# A minibinder against an ArsR family regulator

Our target was a DNA-binding transcriptional regulator of the ArsR family, from Chloroflexota. The site was almost entirely helical, bringing together residues from near both ends of the sequence, with cysteines and other hydrophobic side chains set among charged ones.

The target sequence was: MKTEINCVDFCKALSDPTRQKILELLLKEEKTVTDIVAIFNLSQPTISHHLEMLNRYGLLTSRKDGKQVFYRTDQAKVTWCCGKLMAKFEE

The starting minibinder, 89 residues long, was: SVTFDDPKDRKTAKKVRKAFKKVMRKKKKEYKKFKRKSGDIGAVPLFMLILVFDAFMEVHNGFPPSEREVAVEVIADVLQEAEEEANNQ

The predicted pose of the binder on its target:
């Protein structure tokens, strides 16, 4: 099954500084919503909204462990988009 | 490529593209230096992500809020171009 990466959606995901920092955080280590809320000075509904948007764009993976959901940035998808930018500016 | 009907937006689009190209070239130099210096190949994707995010932030936040929608569209267009170029190789 082919997974398509939408560059417009990637840029929309990056148009918010908080979403950018969440992606960086979750690239290093998987975390729950509660973990992320503890790191940011934002409400849980606000963090959940950002995670929902990132998940809708296909930039996160998740796993369940009991009642908790652990999120991680999909490194392959992010590397795909970022790598293309790095190659484009070789000249 | 993306186009705009409003001349003001076309002017903004030109500024954004120029700024993004300049910032990305700077980030590319940092990336190359990191790759040469790093013995940990696993750290390269994270550093690349950080550099690209920093480039987006620098350009996006360097424009007034009224121009940021155009800025996002232009940067997205650059990403689309890069994707198309990679697929044609």
């Amino acid at each position: 099954m082919k997974t398509e990466i939408n560059c417009v959606d990637f840029c929309k995901a990056l148009s918010d500084p908080t979403r950018q920092k969440i992606l960086e955080l979750l690239l290093k280590e998987e975390k729950t919503v509660t973990d992320i809320v503890a790191i940011f000075n934002l409400s849980q509904p606000t963090i959940s909204h950002h995670l929902e948007m990132l998940n809708r764009y296909g930039l996160l993976t998740s796993r369940k462990d009991g009642k908790q959901v652990f999120y991680r940035t999909d490194q392959a998808k992010v590397t795909w988009c970022c790598g293309k930018l790095m190659a484009k500016f070789e000249e | 490529s993306v186009t705009f009907d409003d001349p003001k937006d076309r002017k903004t689009a030109k500024k954004v593209r120029k700024a993004f190209k300049k910032v990305m070239r700077k980030k590319k130099k940092e990336y190359k230096k990191f790759k040469r210096k790093s013995g940990d190949i696993g750290a390269v994707p994270l550093f690349m992500l950080i550099l690209v995010f920093d480039a987006f932030m620098e350009v996006h936040n360097g424009f007034p809020p009224s121009e940021r929608e155009v800025a996002v569209e232009v940067i997205a267009d650059v990403l689309q171009e890069a994707e198309e170029e990679a697929n044609n190789q």

All structures and binding effects here were computed, and none was checked by experiment.

At the start, the binder's helix 1 lay against target L85, M86 and F89. Helix 2 reached from target C82 across to L14 and Q20, and helix 3 ran past target C11 and K88. Each mutant was made from the running best and compared with it.

## Around the target's last helix

With M48->L installed, the design was predicted to be an equivalent binder. This helix 2 methionine had touched target T79, C82, G83 and M86, while leucine kept only C82 and M86. The extra reach apparently mattered little, and methionine stayed.

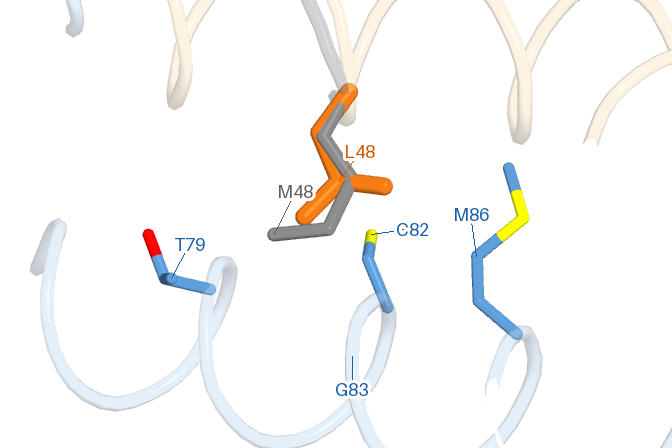
M48->L is shown with the old side chain in gray, the new one in orange, and target T79, C82, G83 and M86 in blue. Here and below, any dashes link polar atoms that lie close in one sampled model; the text follows the consensus of the predictions, so the two can differ.

K28->H, in helix 1, was judged likely to benefit binding. The lysine had formed a salt bridge with target E90 and a hydrogen bond to the M86 backbone. Histidine gave those up but stayed against both residues and added target F89, so ring packing may have outweighed the charge pair. This mutant became the running best.

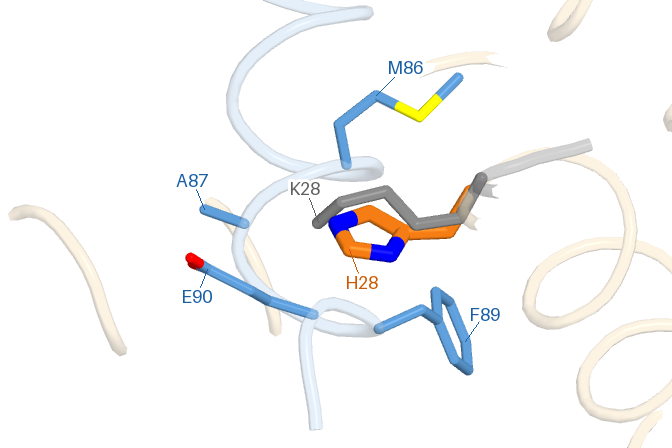
K28->H is shown beside target M86, A87, F89 and E90.

When the binder underwent K21->M, its complex was predicted to form far more readily. Lysine at this helix 1 position had touched target F89, and methionine reached K88 too. Removing a positive charge near a target lysine plausibly helped, although helix 2 contacts also shifted, with binder H60 gaining a hydrogen bond to target Q20. The substitution was carried forward.

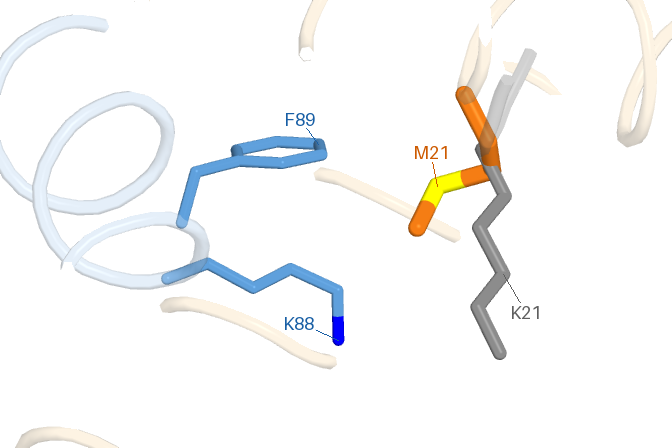
K21->M is shown beside target K88 and F89.

## Where helices 2 and 3 met the target

The mutant combining F53->L and L79->F seemed, in the models, to bind more strongly than the running best. In helix 2, phenylalanine 53 had touched target F10, L23, E24 and V78, whereas leucine kept only E24. In helix 3, the new ring at 79 retained leucine's contacts with target C7, F10 and L85 and added C11, C81 and C82. Fuller packing of that hydrophobic patch was a tempting explanation, but neither substitution was tried alone. Both were kept.

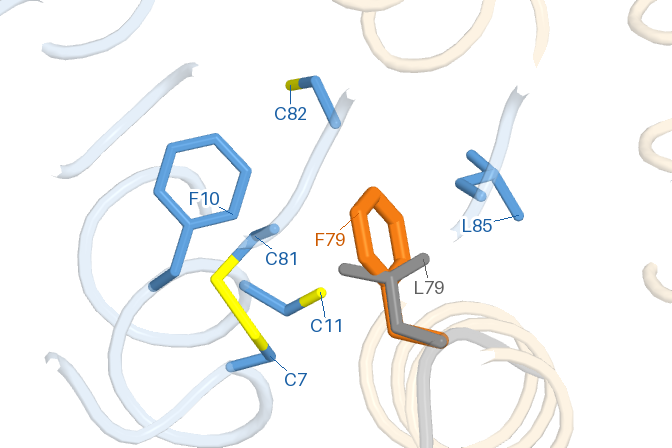
L79->F is shown among target C7, F10, C11, C81, C82 and L85.

Once E83->F was introduced, the design became a weaker binder by prediction. The helix 3 glutamate had rested against target K84, and phenylalanine added W80. An acid near that lysine may have been worth more than the extra aromatic contact, and glutamate stayed.

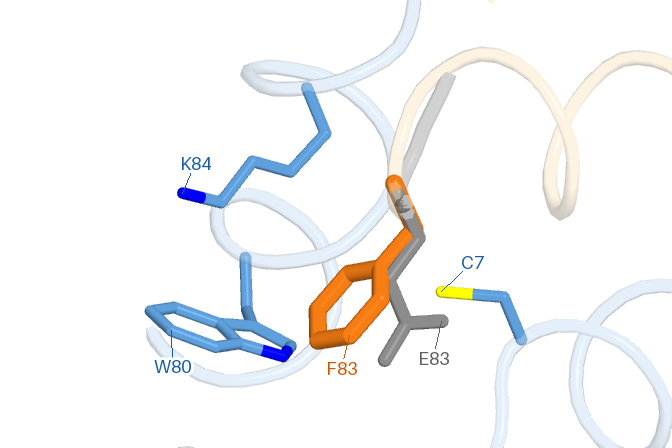
E83->F is shown with target C7, W80 and K84.

With F56->P installed, the design was expected to be an inferior binder. The helix 2 phenylalanine had lain against target C11 and L14, while proline made no lasting contact. Proline also lacks the backbone amide hydrogen that a helix uses, so it may have disturbed the helix itself. It was dropped.

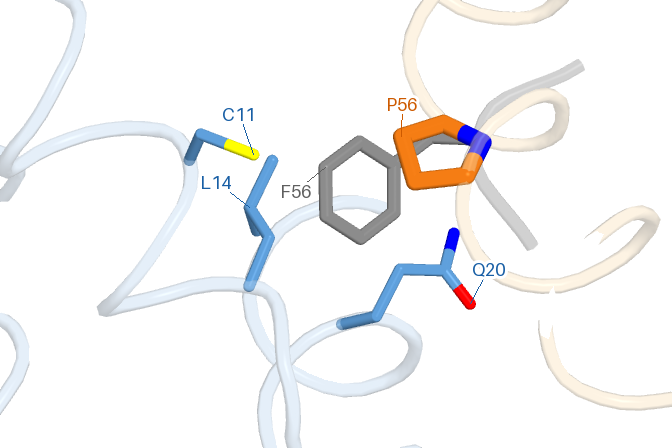
F56->P is shown with target C11, L14 and Q20.

F56->W, at the same position, was predicted to be strongly detrimental to binding. Tryptophan kept target C11 and L14 and added Q20, but binder V72 lost target C11, and binder H28 lost a hydrogen bond to the target F89 backbone. The larger ring perhaps pushed the surfaces out of register. Phenylalanine remained.

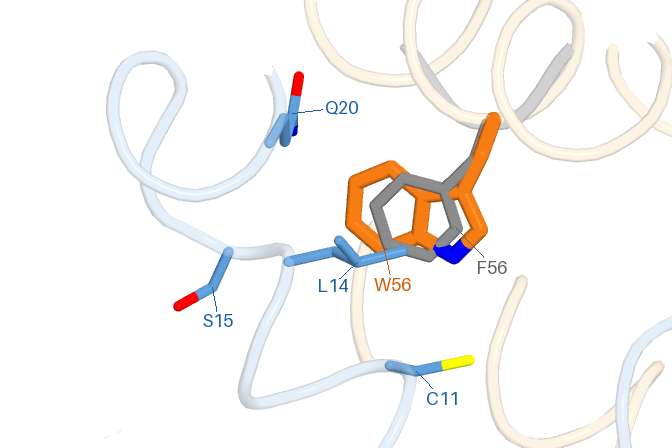
F56->W is shown with target C11, L14, S15 and Q20.

When the binder took on M48->V and V72->L together, the complex was expected to form far less readily. Valine in helix 2 kept target M86 but lost methionine's contacts with C82 and G83. Leucine in helix 3 kept target C11 and S15 but lost K12. Either short reach at 48 or extra bulk at 72 could have been responsible, and neither substitution was retained.

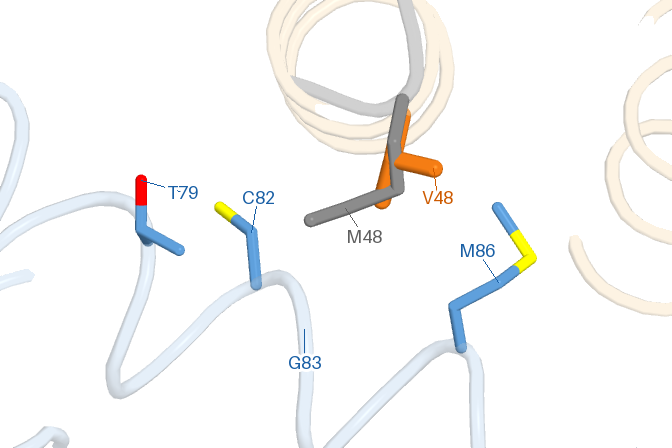
M48->V is shown with target T79, C82, G83 and M86.

## Beside target K88 and F89

The V78->I mutant appeared, by computation, to bind about as strongly as the running best. Both side chains at this helix 3 position leaned on target K88. The added carbon found no new partner, and valine stayed.

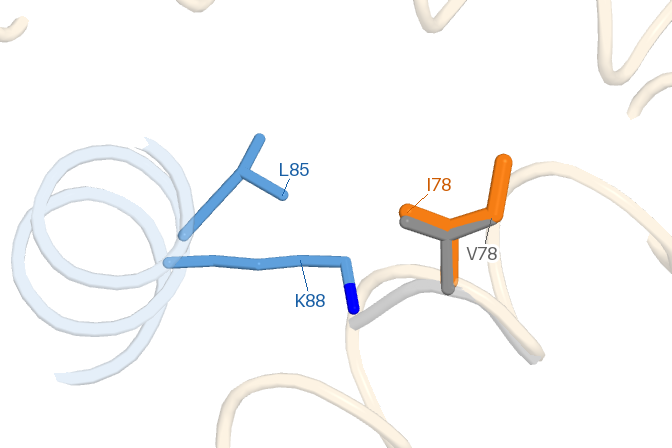
V78->I is shown beside target L85 and K88.

Once V78->Y was introduced, predicted binding weakened. Tyrosine lost valine's contact with target K88 and only grazed L85, and binder M21 lost K88 as well. A new salt bridge from binder K35 to target E90 did not make up the difference. The position seemed to suit a compact, branched side chain, and tyrosine was dropped.

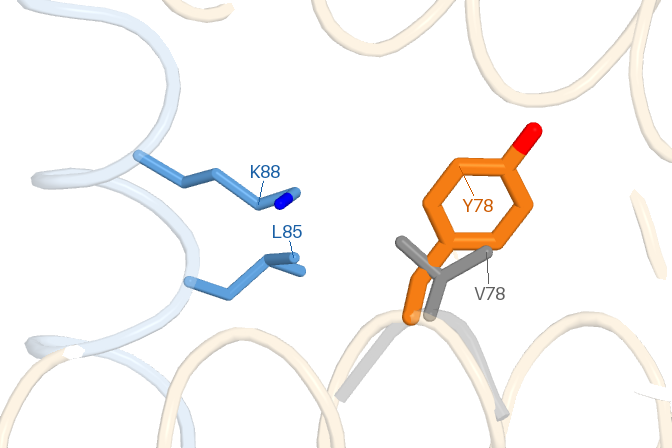
V78->Y is shown beside target L85 and K88.

With R25->K installed in helix 1, the modelled design proved an equivalent binder. Arginine and lysine both lay against target F89, and either can offer a ring a long chain ending in a positive charge. Arginine remained.

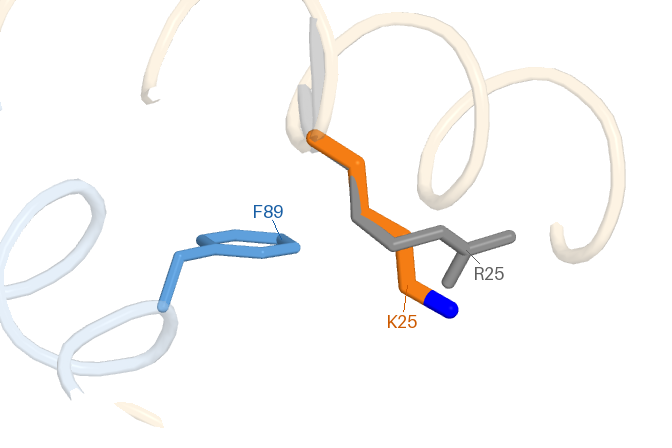
R25->K is shown beside target F89.

E85->Q, in helix 3, was predicted to be neutral for binding. Glutamate's salt bridge with target K88 became a hydrogen bond from glutamine, suggesting that an uncharged polar partner sufficed. The running best was unchanged.

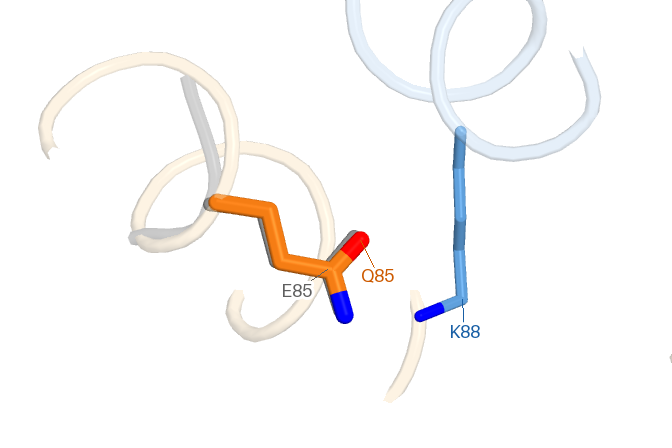
E85->Q is shown beside target K88.

## Along helix 2

When the binder underwent L53->Y, its complex was computed to form less readily. Leucine had touched target E24, whereas tyrosine met Q20. Contacts shifted elsewhere too, with binder M48 losing target M86 and binder H28 losing its hydrogen bond to target F89. The bulky, polar-tipped ring may have changed how the helix sat, and leucine stayed.

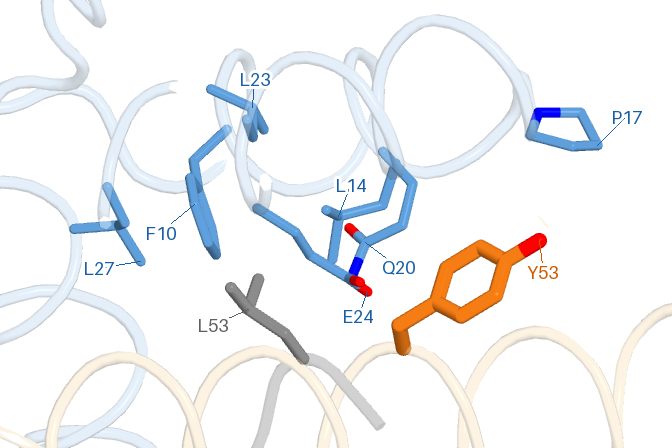
L53->Y is shown with target F10, L14, P17, Q20, L23, E24 and L27.

The L46->I mutant seemed to match the running best in predicted strength. Both isomers rested against target L27, so the position of the branch apparently mattered little. Leucine was retained.

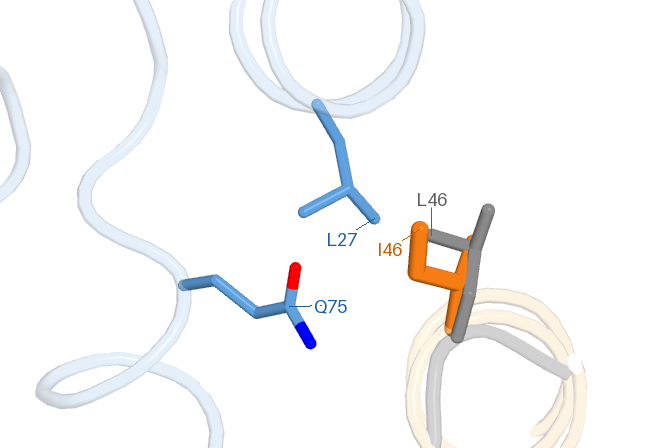
L46->I is shown with target L27 and Q75.

Once F56->Y was introduced, the modelled binder became neither tighter nor weaker. Tyrosine preserved the contacts with target C11 and L14, reached Q20 and hydrogen-bonded to the C11 backbone. Losses at binder M21 and H28 may have offset those gains. Phenylalanine stayed, but the comparison with proline and tryptophan suggested that a single aromatic ring suited this space.

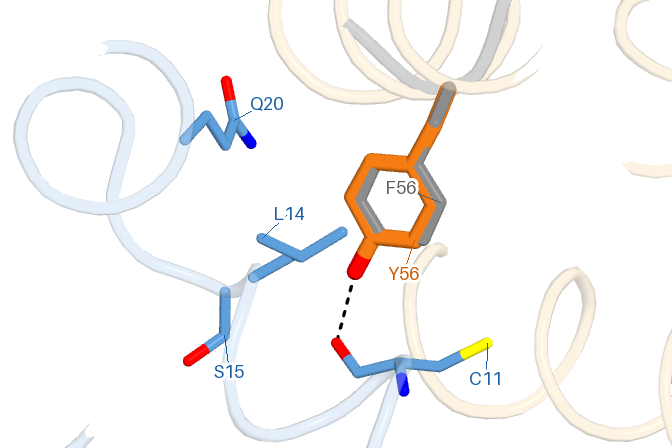
F56->Y is shown with target C11, L14, S15 and Q20.

## From target K88 toward T79

With E81->Q installed in helix 3, the design was expected to bind equally well. Glutamate's salt bridge to target K88 gave way to a glancing contact. Binder E85 also paired with that lysine, which may have cushioned the loss. Glutamate remained.

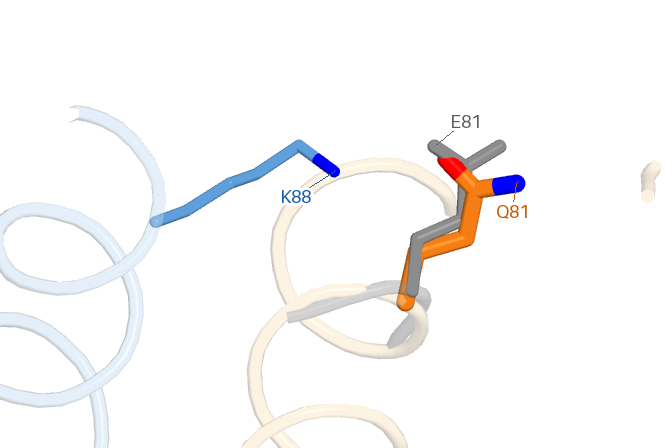
E81->Q is shown beside target K88.

M21->I, in helix 1, was computed to be neutral for binding. Isoleucine kept target F89 but lost K88. That suggested the earlier gain here owed more to replacing lysine with a hydrophobic residue than to touching K88. Methionine stayed.

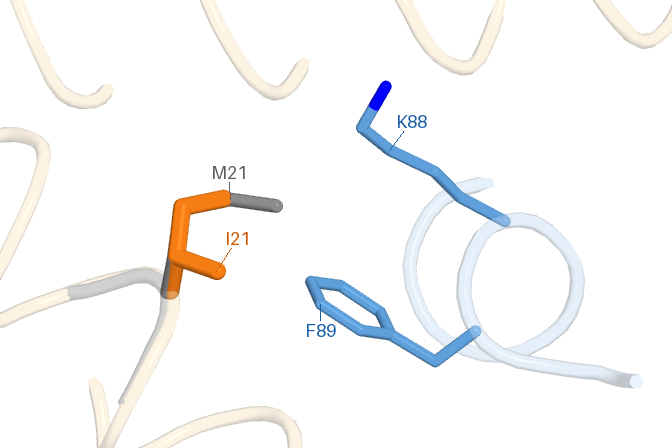
M21->I is shown beside target K88 and F89.

When the binder underwent L49->D, its complex was predicted to form more readily. This helix 2 leucine had touched target L27, Q75, V78, T79 and C82. Aspartate kept only V78 and T79 but hydrogen-bonded to T79, and binder M48 regained contact with that threonine. A well-placed polar interaction may have outweighed the broader hydrophobic contact. The substitution was kept.

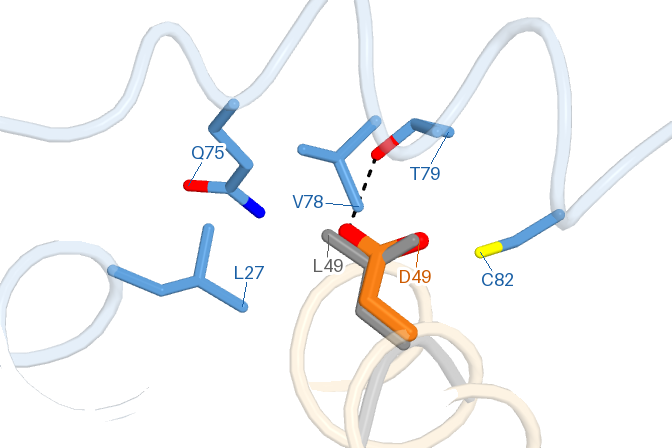
L49->D is shown with target L27, Q75, V78, T79 and C82.

## The whole interface

The overall best design carried K21->M, K28->H, L49->D, F53->L and L79->F. It was predicted to bind far better than the start, and its interface was modelled with confidence.

Its sequence was: SVTFDDPKDRKTAKKVRKAFMKVMRKKHKEYKKFKRKSGDIGAVPLFMDILVLDAFMEVHNGFPPSEREVAVEVIADVFQEAEEEANNQ

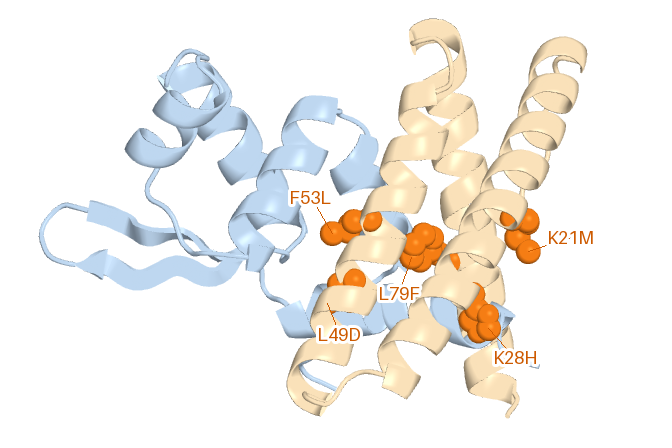
The final complex is shown with the target in pale blue, the binder in pale orange, and side chains that differ from the start as orange spheres.

So what did this target want? On binder helix 1, the predictions favored methionine or isoleucine at 21 and histidine at 28, which joined M24 around target F89. On helix 2, they favored methionine or leucine at 48 against target C82 and M86, aspartate at 49 beside target T79, and phenylalanine or tyrosine at 56 against target C11 and L14.

On helix 3, they favored phenylalanine at 79 in the cysteine-rich patch, at least when paired with leucine at binder 53. Valine or isoleucine suited 78, and glutamate suited 83 beside target K84. Binder E81 and E85 paired with target K88, though either alone could become glutamine.

The predictions argued against lysine at binder 21 or 28, proline or tryptophan at 56, tyrosine at 53 or 78, phenylalanine at 83, and valine at 48 combined with leucine at 72. Touching more of the target was no guarantee of better predicted binding, and the size and polarity of each side chain seemed to matter more.